Designing a minibinder against a uS10 ribosomal protein

The target is the small ribosomal subunit protein uS10 domain-containing protein from Puccinia triticina.

Target sequence: MSYVAKGGEKDYEAGGLPPPKSHRIRITLTSKNVKALEKVCFDLVSRAKDKDLRVKGPVRLPTKRLTITTRKTPCGEGSKTWDRFEMKIHKRLIDLQSPAETVKQITSMSIEPGVEVEVTIAA

Starting binder: GSRAEDERFLRKFETVARRNPRMRRIARRARRRVRRLWREGGPLAQTEIENALFRAFLEMYEVQQEENQ

A model of the two together, with the target as the first chain:
Amino acid sequence: MSYVAKGGEKDYEAGGLPPPKSHRIRITLTSKNVKALEKVCFDLVSRAKDKDLRVKGPVRLPTKRLTITTRKTPCGEGSKTWDRFEMKIHKRLIDLQSPAETVKQITSMSIEPGVEVEVTIAA
Amino acid sequence: GSRAEDERFLRKFETVARRNPRMRRIARRARRRVRRLWREGGPLAQTEIENALFRAFLEMYEVQQEENQ
């Protein structure tokens, strides 16, 4: 069986660039203030969804009570008494699939007082 | 926080840190930063003060954990 091929055509994709590489990104938020923490989490998730990113979270991790304890006196004479400074630490995780540049846009928001934000990017 | 509450927080840092040179350094740095922020003011001063106090606490906690090993 013989075929004469009609004029060859190559399929050209019009003007496309490959999509940016997406990374697994974990945003860890830590604060002593639950209300501020929840607001920041809500804002981050909302921004990620507005950019059509795959979002998991926020995951609520157990609250930690951190205590710094020391003796009130430098010597051992007298009653043994302690100074104690306690803080409750609340923590949330948000996982994203996102290009690194998009994460910068999402995290460029105004930070509520006392909320620490850490971004971890997996290759 | 009010200035009085920030000052009470700083005094507590200094109290718990008095026997530990590493913690004293952290407490002094925190006080210096908070006093600077009181002087300069501005719309973000309260946020930066809260952050500075939070970070100082976490740093002192880490020192305690390392020394209690």

All structures and binding outcomes here are computed predictions, not laboratory measurements.

Problem 1. In the starting binder, our first reference, loop residue Arg19 rests against target Pro74. What does R19N do?

Solution. Predicted binding is stronger, and this variant becomes the reference. Asn19 keeps the proline contact and hydrogen-bonds to the backbone of target Lys72. Binder Val16 gains a hydrogen bond, while binder Lys12 loses one. A short, neutral amide probably suits the backbone of this positively charged target segment.

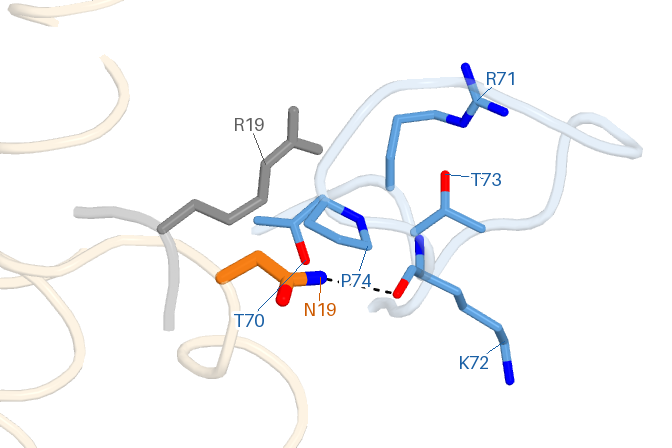
R19N beside target Lys72 and Pro74, with the old side chain gray, the new one orange and target residues blue. In every panel, a dashed line is a polar contact in that particular model; the text counts only contacts that most of the models share.

Problem 2. On binder helix 3, Phe54 contacts target Thr30, Met87, Ile89 and Glu116, while Phe57 covers target Leu66, Ile68, Phe85, Glu86 and Met87. How does F54L+F57H fare?

Solution. The modelled interface deteriorates sharply, leaving no reliable pose. These largely hydrophobic strands may need both phenyl rings, though the two mutations are not tested separately.

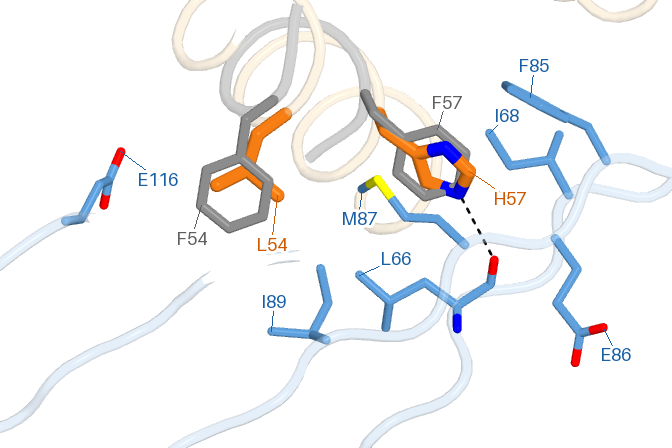
F54L+F57H with target Leu66, Ile68, Phe85, Met87 and Ile89.

Problem 3. Met60, on binder helix 3, lies against target Ile68. What follows from M60F?

Solution. Predicted binding is far weaker, and the binder cannot be placed with confidence. A rigid ring may not fit where flexible methionine does, even though both are hydrophobic.

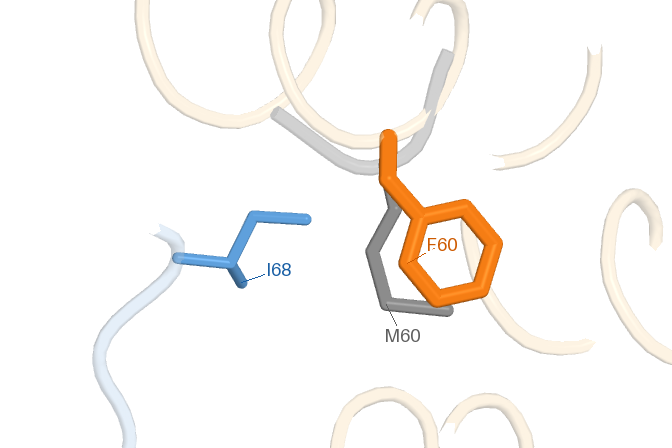
M60F with target Ile68.

Problem 4. Binder Lys12, on helix 1, touches target Phe85, and Gln64, on helix 3, hydrogen-bonds to the backbone of target Thr67 and Thr69. What is the effect of K12N+Q64T?

Solution. The pair is expected to reduce affinity. Asn12 still meets Phe85, but Thr64 only grazes target Ile68, and binder Arg55 loses its salt bridge to target Glu116. Threonine is probably too short to reach the strand backbone.

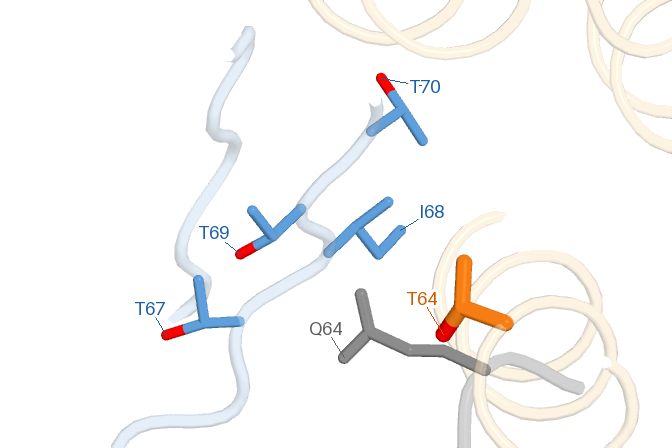
Q64T with target Thr67, Ile68 and Thr69.

Problem 5. On binder helix 3, Glu50 forms a salt bridge with target Lys32, Phe57 covers the hydrophobic strands, and Tyr61 lies along target Leu66 to Ile68. What happens with E50D+F57R+Y61K?

Solution. This step is predicted to weaken binding greatly, and no dependable pose emerges. Placing two positive charges on a nonpolar surface is a plausible cause, although the shorter acid may contribute.

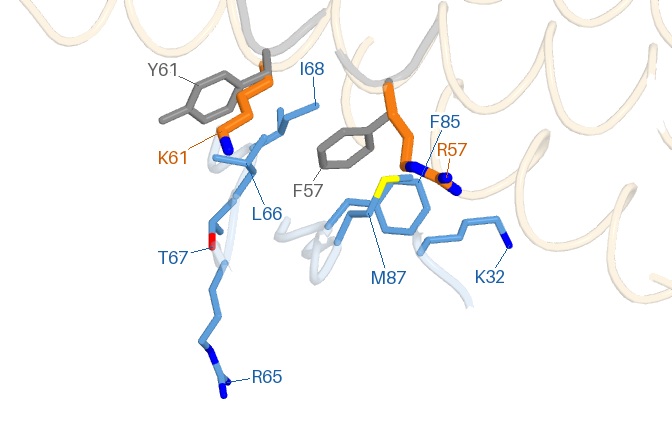
F57R+Y61K laid onto the reference pose, with target Leu66, Ile68, Phe85 and Met87.

Problem 6. On binder helix 1, Phe13 touches target Phe85 and Thr15 touches target Asp83. Gln46, on binder helix 3, skims target Pro113. How does F13M+T15R+Q46R compare?

Solution. The modelled interface improves, making this the new reference. Met13 retains the Phe85 contact, Arg46 settles against Pro113, and Arg15 adds a salt bridge to Asp83 and a hydrogen bond to the backbone of target Arg84. These gains seem to outweigh the loss of binder Arg55's salt bridge, but no single mutation can take the credit.

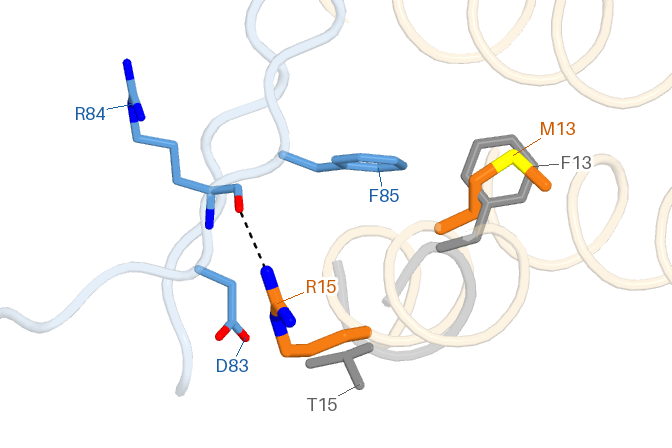
F13M+T15R with target Asp83, Arg84 and Phe85.

Problem 7. Binder Gln64 bonds to the backbone of target Thr67 and Thr69. What does Q64H do?

Solution. Predicted binding is about the same, so the reference keeps glutamine. His64 preserves the Thr69 bond and leans on target Ile68 and Thr69, perhaps making up for the missing bond to Thr67.

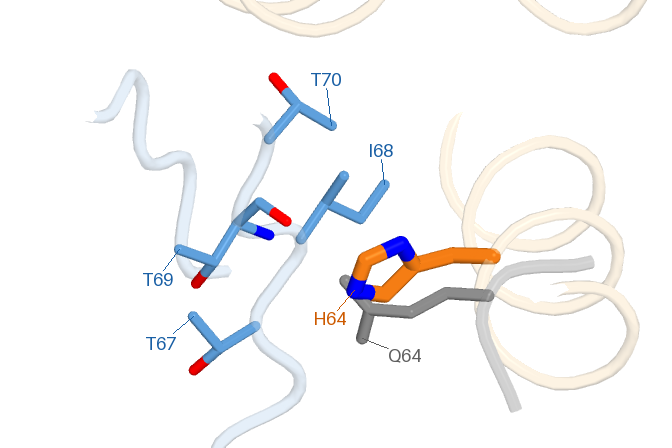
Q64H with target Thr67, Ile68 and Thr69.

Problem 8. Binder Asn19 now bonds to the backbone of target Arg71 and Lys72 and touches Pro74. Binder Tyr61 lies along target Leu66 to Ile68. What comes of N19S+Y61A?

Solution. Predicted binding is weaker. Ser19 keeps only the Arg71 bond, and Ala61 scarcely reaches the strand. Binder Glu50 loses its salt bridge, though binder Arg55 regains its own. Both smaller side chains probably leave useful surface uncovered.

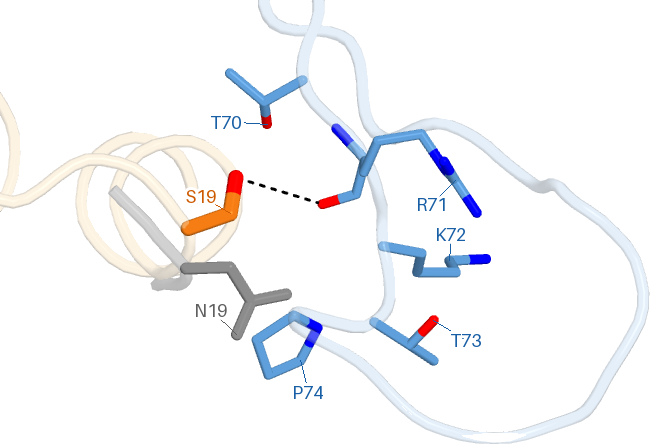
N19S with target Arg71, Lys72 and Pro74.

Problem 9. On binder helix 3, Thr47 only brushes target Pro113, and Asn51 has no lasting target contact. How does T47I+N51R fare?

Solution. The pair is expected to enhance affinity and is carried into the reference. Ile47 nestles against target Ile111 and Pro113, while Arg51 forms a salt bridge with target Glu116. Either match may help: a hydrophobic side chain on nonpolar loop residues, or a long positive one beside an acid.

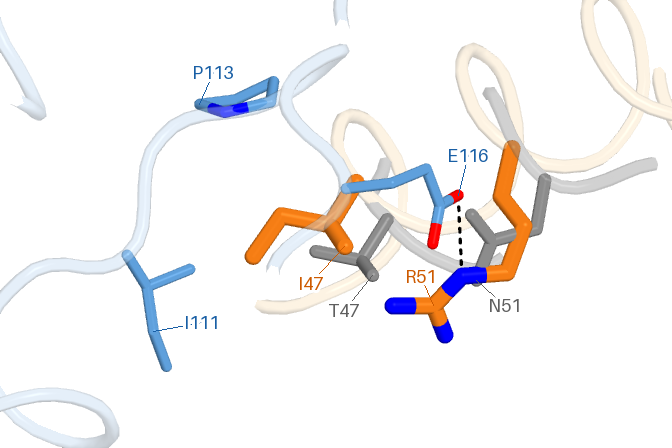
T47I+N51R with target Ile111, Pro113 and Glu116.

Problem 10. Binder Arg46 rests on target Pro113, Glu50 pairs with target Lys32 and touches Pro113 and Gly114, and Tyr61 covers target Leu66 to Ile68. What does R46K+E50Y+Y61F do?

Solution. The modelled interface deteriorates. Phe61 keeps the same contacts, but Lys46 hardly reaches Pro113. Tyr50 touches Lys32 and bonds to its backbone, yet cannot pair with its charge. The lost salt bridge and looser proline contact are the likely costs.

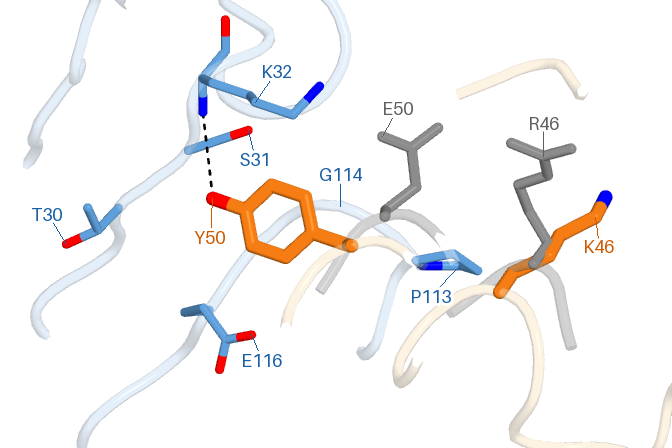
R46K+E50Y with target Lys32, Pro113 and Gly114.

Problem 11. Binder Arg18, on helix 1, pairs with target Asp83 and, like binder Asn19, bonds to the backbone of target Lys72. Binder Arg51 pairs with target Glu116. What follows from R18I+N19Q+R51A?

Solution. A large drop in affinity is expected. Ile18 makes no stable contact, Gln19 bonds to the backbone of target Arg71 instead, and Ala51 touches target Pro113. Removing salt bridges at both ends of the interface probably explains much of the decline.

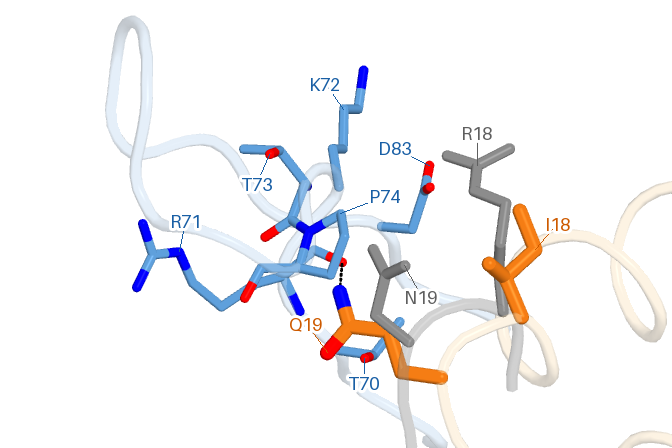
R18I+N19Q with target Arg71, Lys72, Pro74 and Asp83.

Problem 12. Binder Arg18 holds target Lys72 and Asp83, Phe57 covers the hydrophobic strands, and Gln64 bonds to target Thr67 and Thr69. What happens with R18P+F57L+Q64Y?

Solution. Predicted binding is much weaker, with no trustworthy pose to inspect. Proline may distort helix 1, leucine offers less surface than phenylalanine, and tyrosine may not reproduce glutamine's hydrogen bonds.

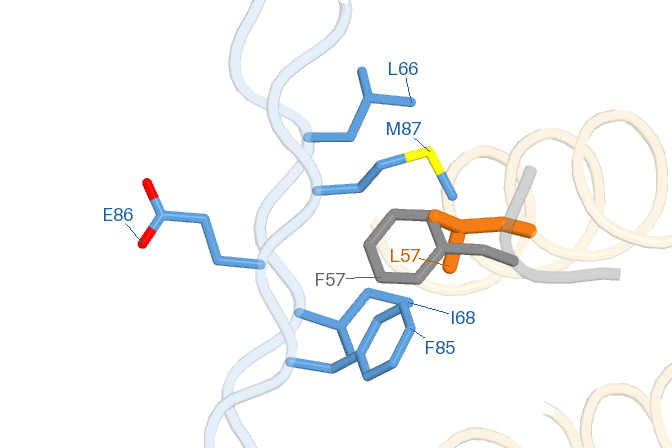
F57L with target Leu66, Ile68, Phe85 and Met87.

Problem 13. Binder Arg15 engages target Asp83 and the Arg84 backbone, while binder Arg51 pairs with target Glu116. How does R15M+R51M compare?

Solution. These mutations are predicted to weaken binding. Met15 merely rests on Asp83, and Met51 grazes target Gly114. Methionine is long but uncharged, which suggests that arginine's charged tip matters at one or both sites.

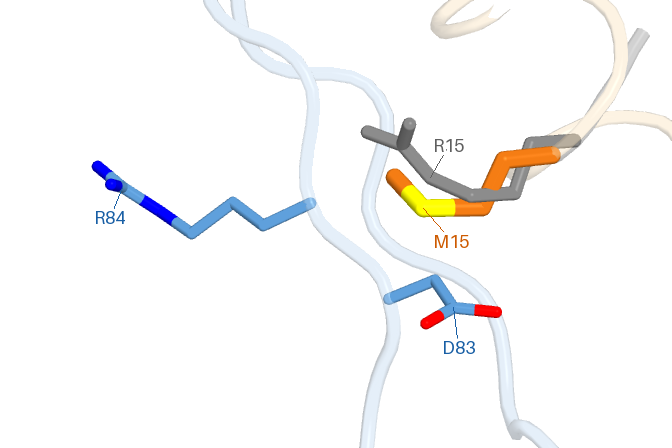
R15M with target Asp83 and Arg84.

Problem 14. Binder Glu50 pairs with target Lys32, and binder Phe57 sits among target Leu66, Ile68, Phe85 and Met87. What is the effect of E50D+F57I?

Solution. The modelled interface deteriorates severely, and the binder's placement is uncertain. Aspartate may fall short of Lys32, and branched isoleucine may substitute poorly for a flat ring. Every replacement of Phe57 so far shares this outcome, though always alongside other mutations.

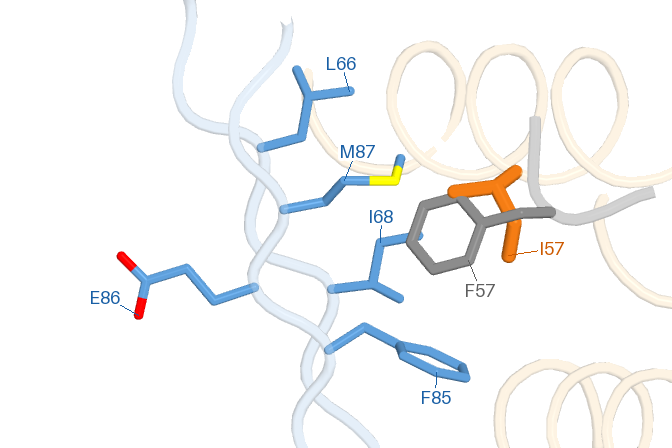
F57I with target Leu66, Ile68, Phe85 and Met87.

Problem 15. Binder Lys12 lies against target Phe85, and binder Ile47 against target Ile111 and Pro113. What does K12W+I47L do?

Solution. The pair is expected to reduce affinity greatly. Without a credible pose, contacts cannot explain why. Tryptophan's bulk or leucine's different branching might spoil the fit.

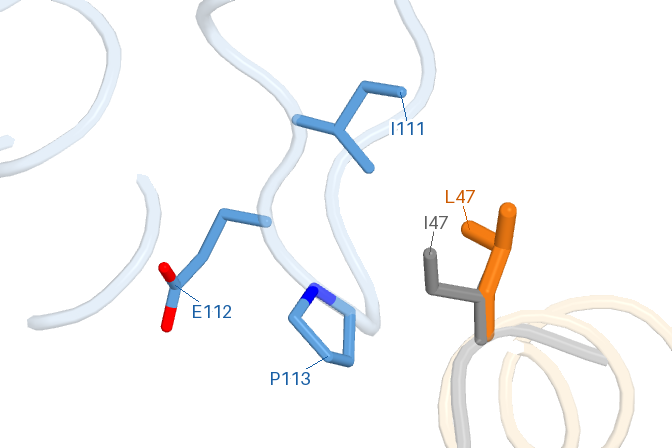
I47L laid onto the reference pose, with target Ile111, Glu112 and Pro113.

Problem 16. Met23, on binder helix 2, touches target Ile68 and Thr70. On binder helix 3, Glu50 pairs with target Lys32 and Leu58 meets target Met87. How does M23L+E50N+L58I fare?

Solution. Predicted binding is weaker. Ile58 keeps the Met87 contact, but Leu23 only skims Thr70, and Asn50 touches target Gly114 without a salt bridge. Binder Tyr61 also loses contact with Ile68. Reduced packing and the missing charge probably both contribute.

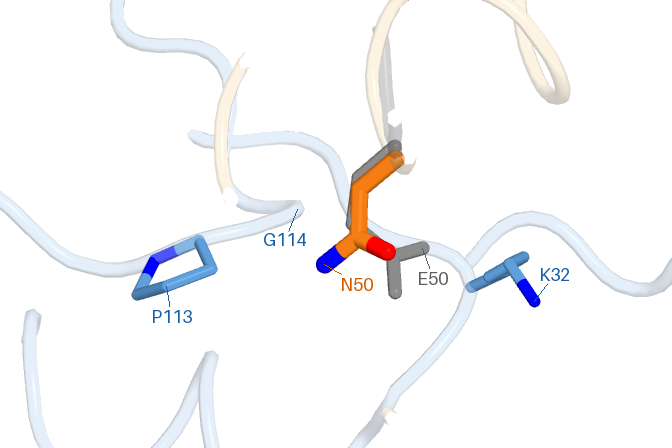
E50N with target Lys32, Pro113 and Gly114.

The best design is the reference from step 9, which carries F13M+T15R+R19N+Q46R+T47I+N51R. Its interface is modelled with confidence, and its predicted binding is far stronger than that of the starting binder.

Final binder: GSRAEDERFLRKMERVARNNPRMRRIARRARRRVRRLWREGGPLARIEIERALFRAFLEMYEVQQEENQ

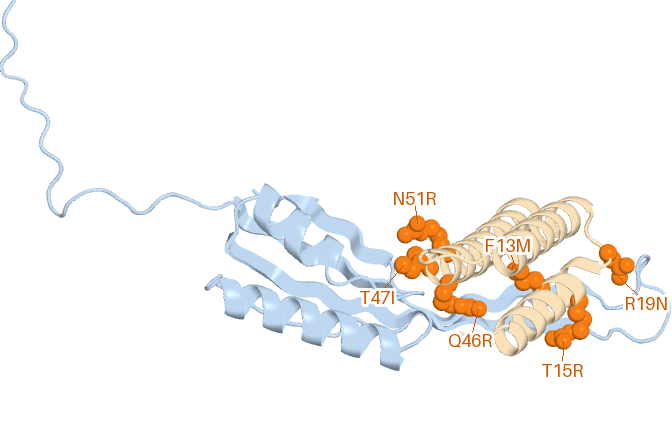
The final complex, with the target pale blue, the binder pale orange and side chains that differ from the start as orange spheres.

Against this target, the predictions favor a hydrophobic center over the strands bearing target Leu66, Ile68, Phe85, Met87 and Ile89. The binder supplies it with aromatic rings at positions 54, 57 and 61 and flexible methionines at 23 and 60. Nearby, binder Arg46 and Ile47 cover the target loop around Pro113.

Around that center, they favor complementary charges: binder arginines at 15 and 18 for target Asp83, an arginine at 51 for target Glu116, and a glutamate at 50 for target Lys32. The target's exposed backbone suits hydrogen-bonding side chains of suitable reach, namely asparagine at binder position 19 and glutamine or histidine at 64.

They disfavor shrinking or charging the central aromatics, putting phenylalanine at 60, removing the salt bridges, and combining tryptophan at 12 with leucine at 47. Only positions 19, 60 and 64 are mutated alone, so the other preferences are inferred from combined mutations.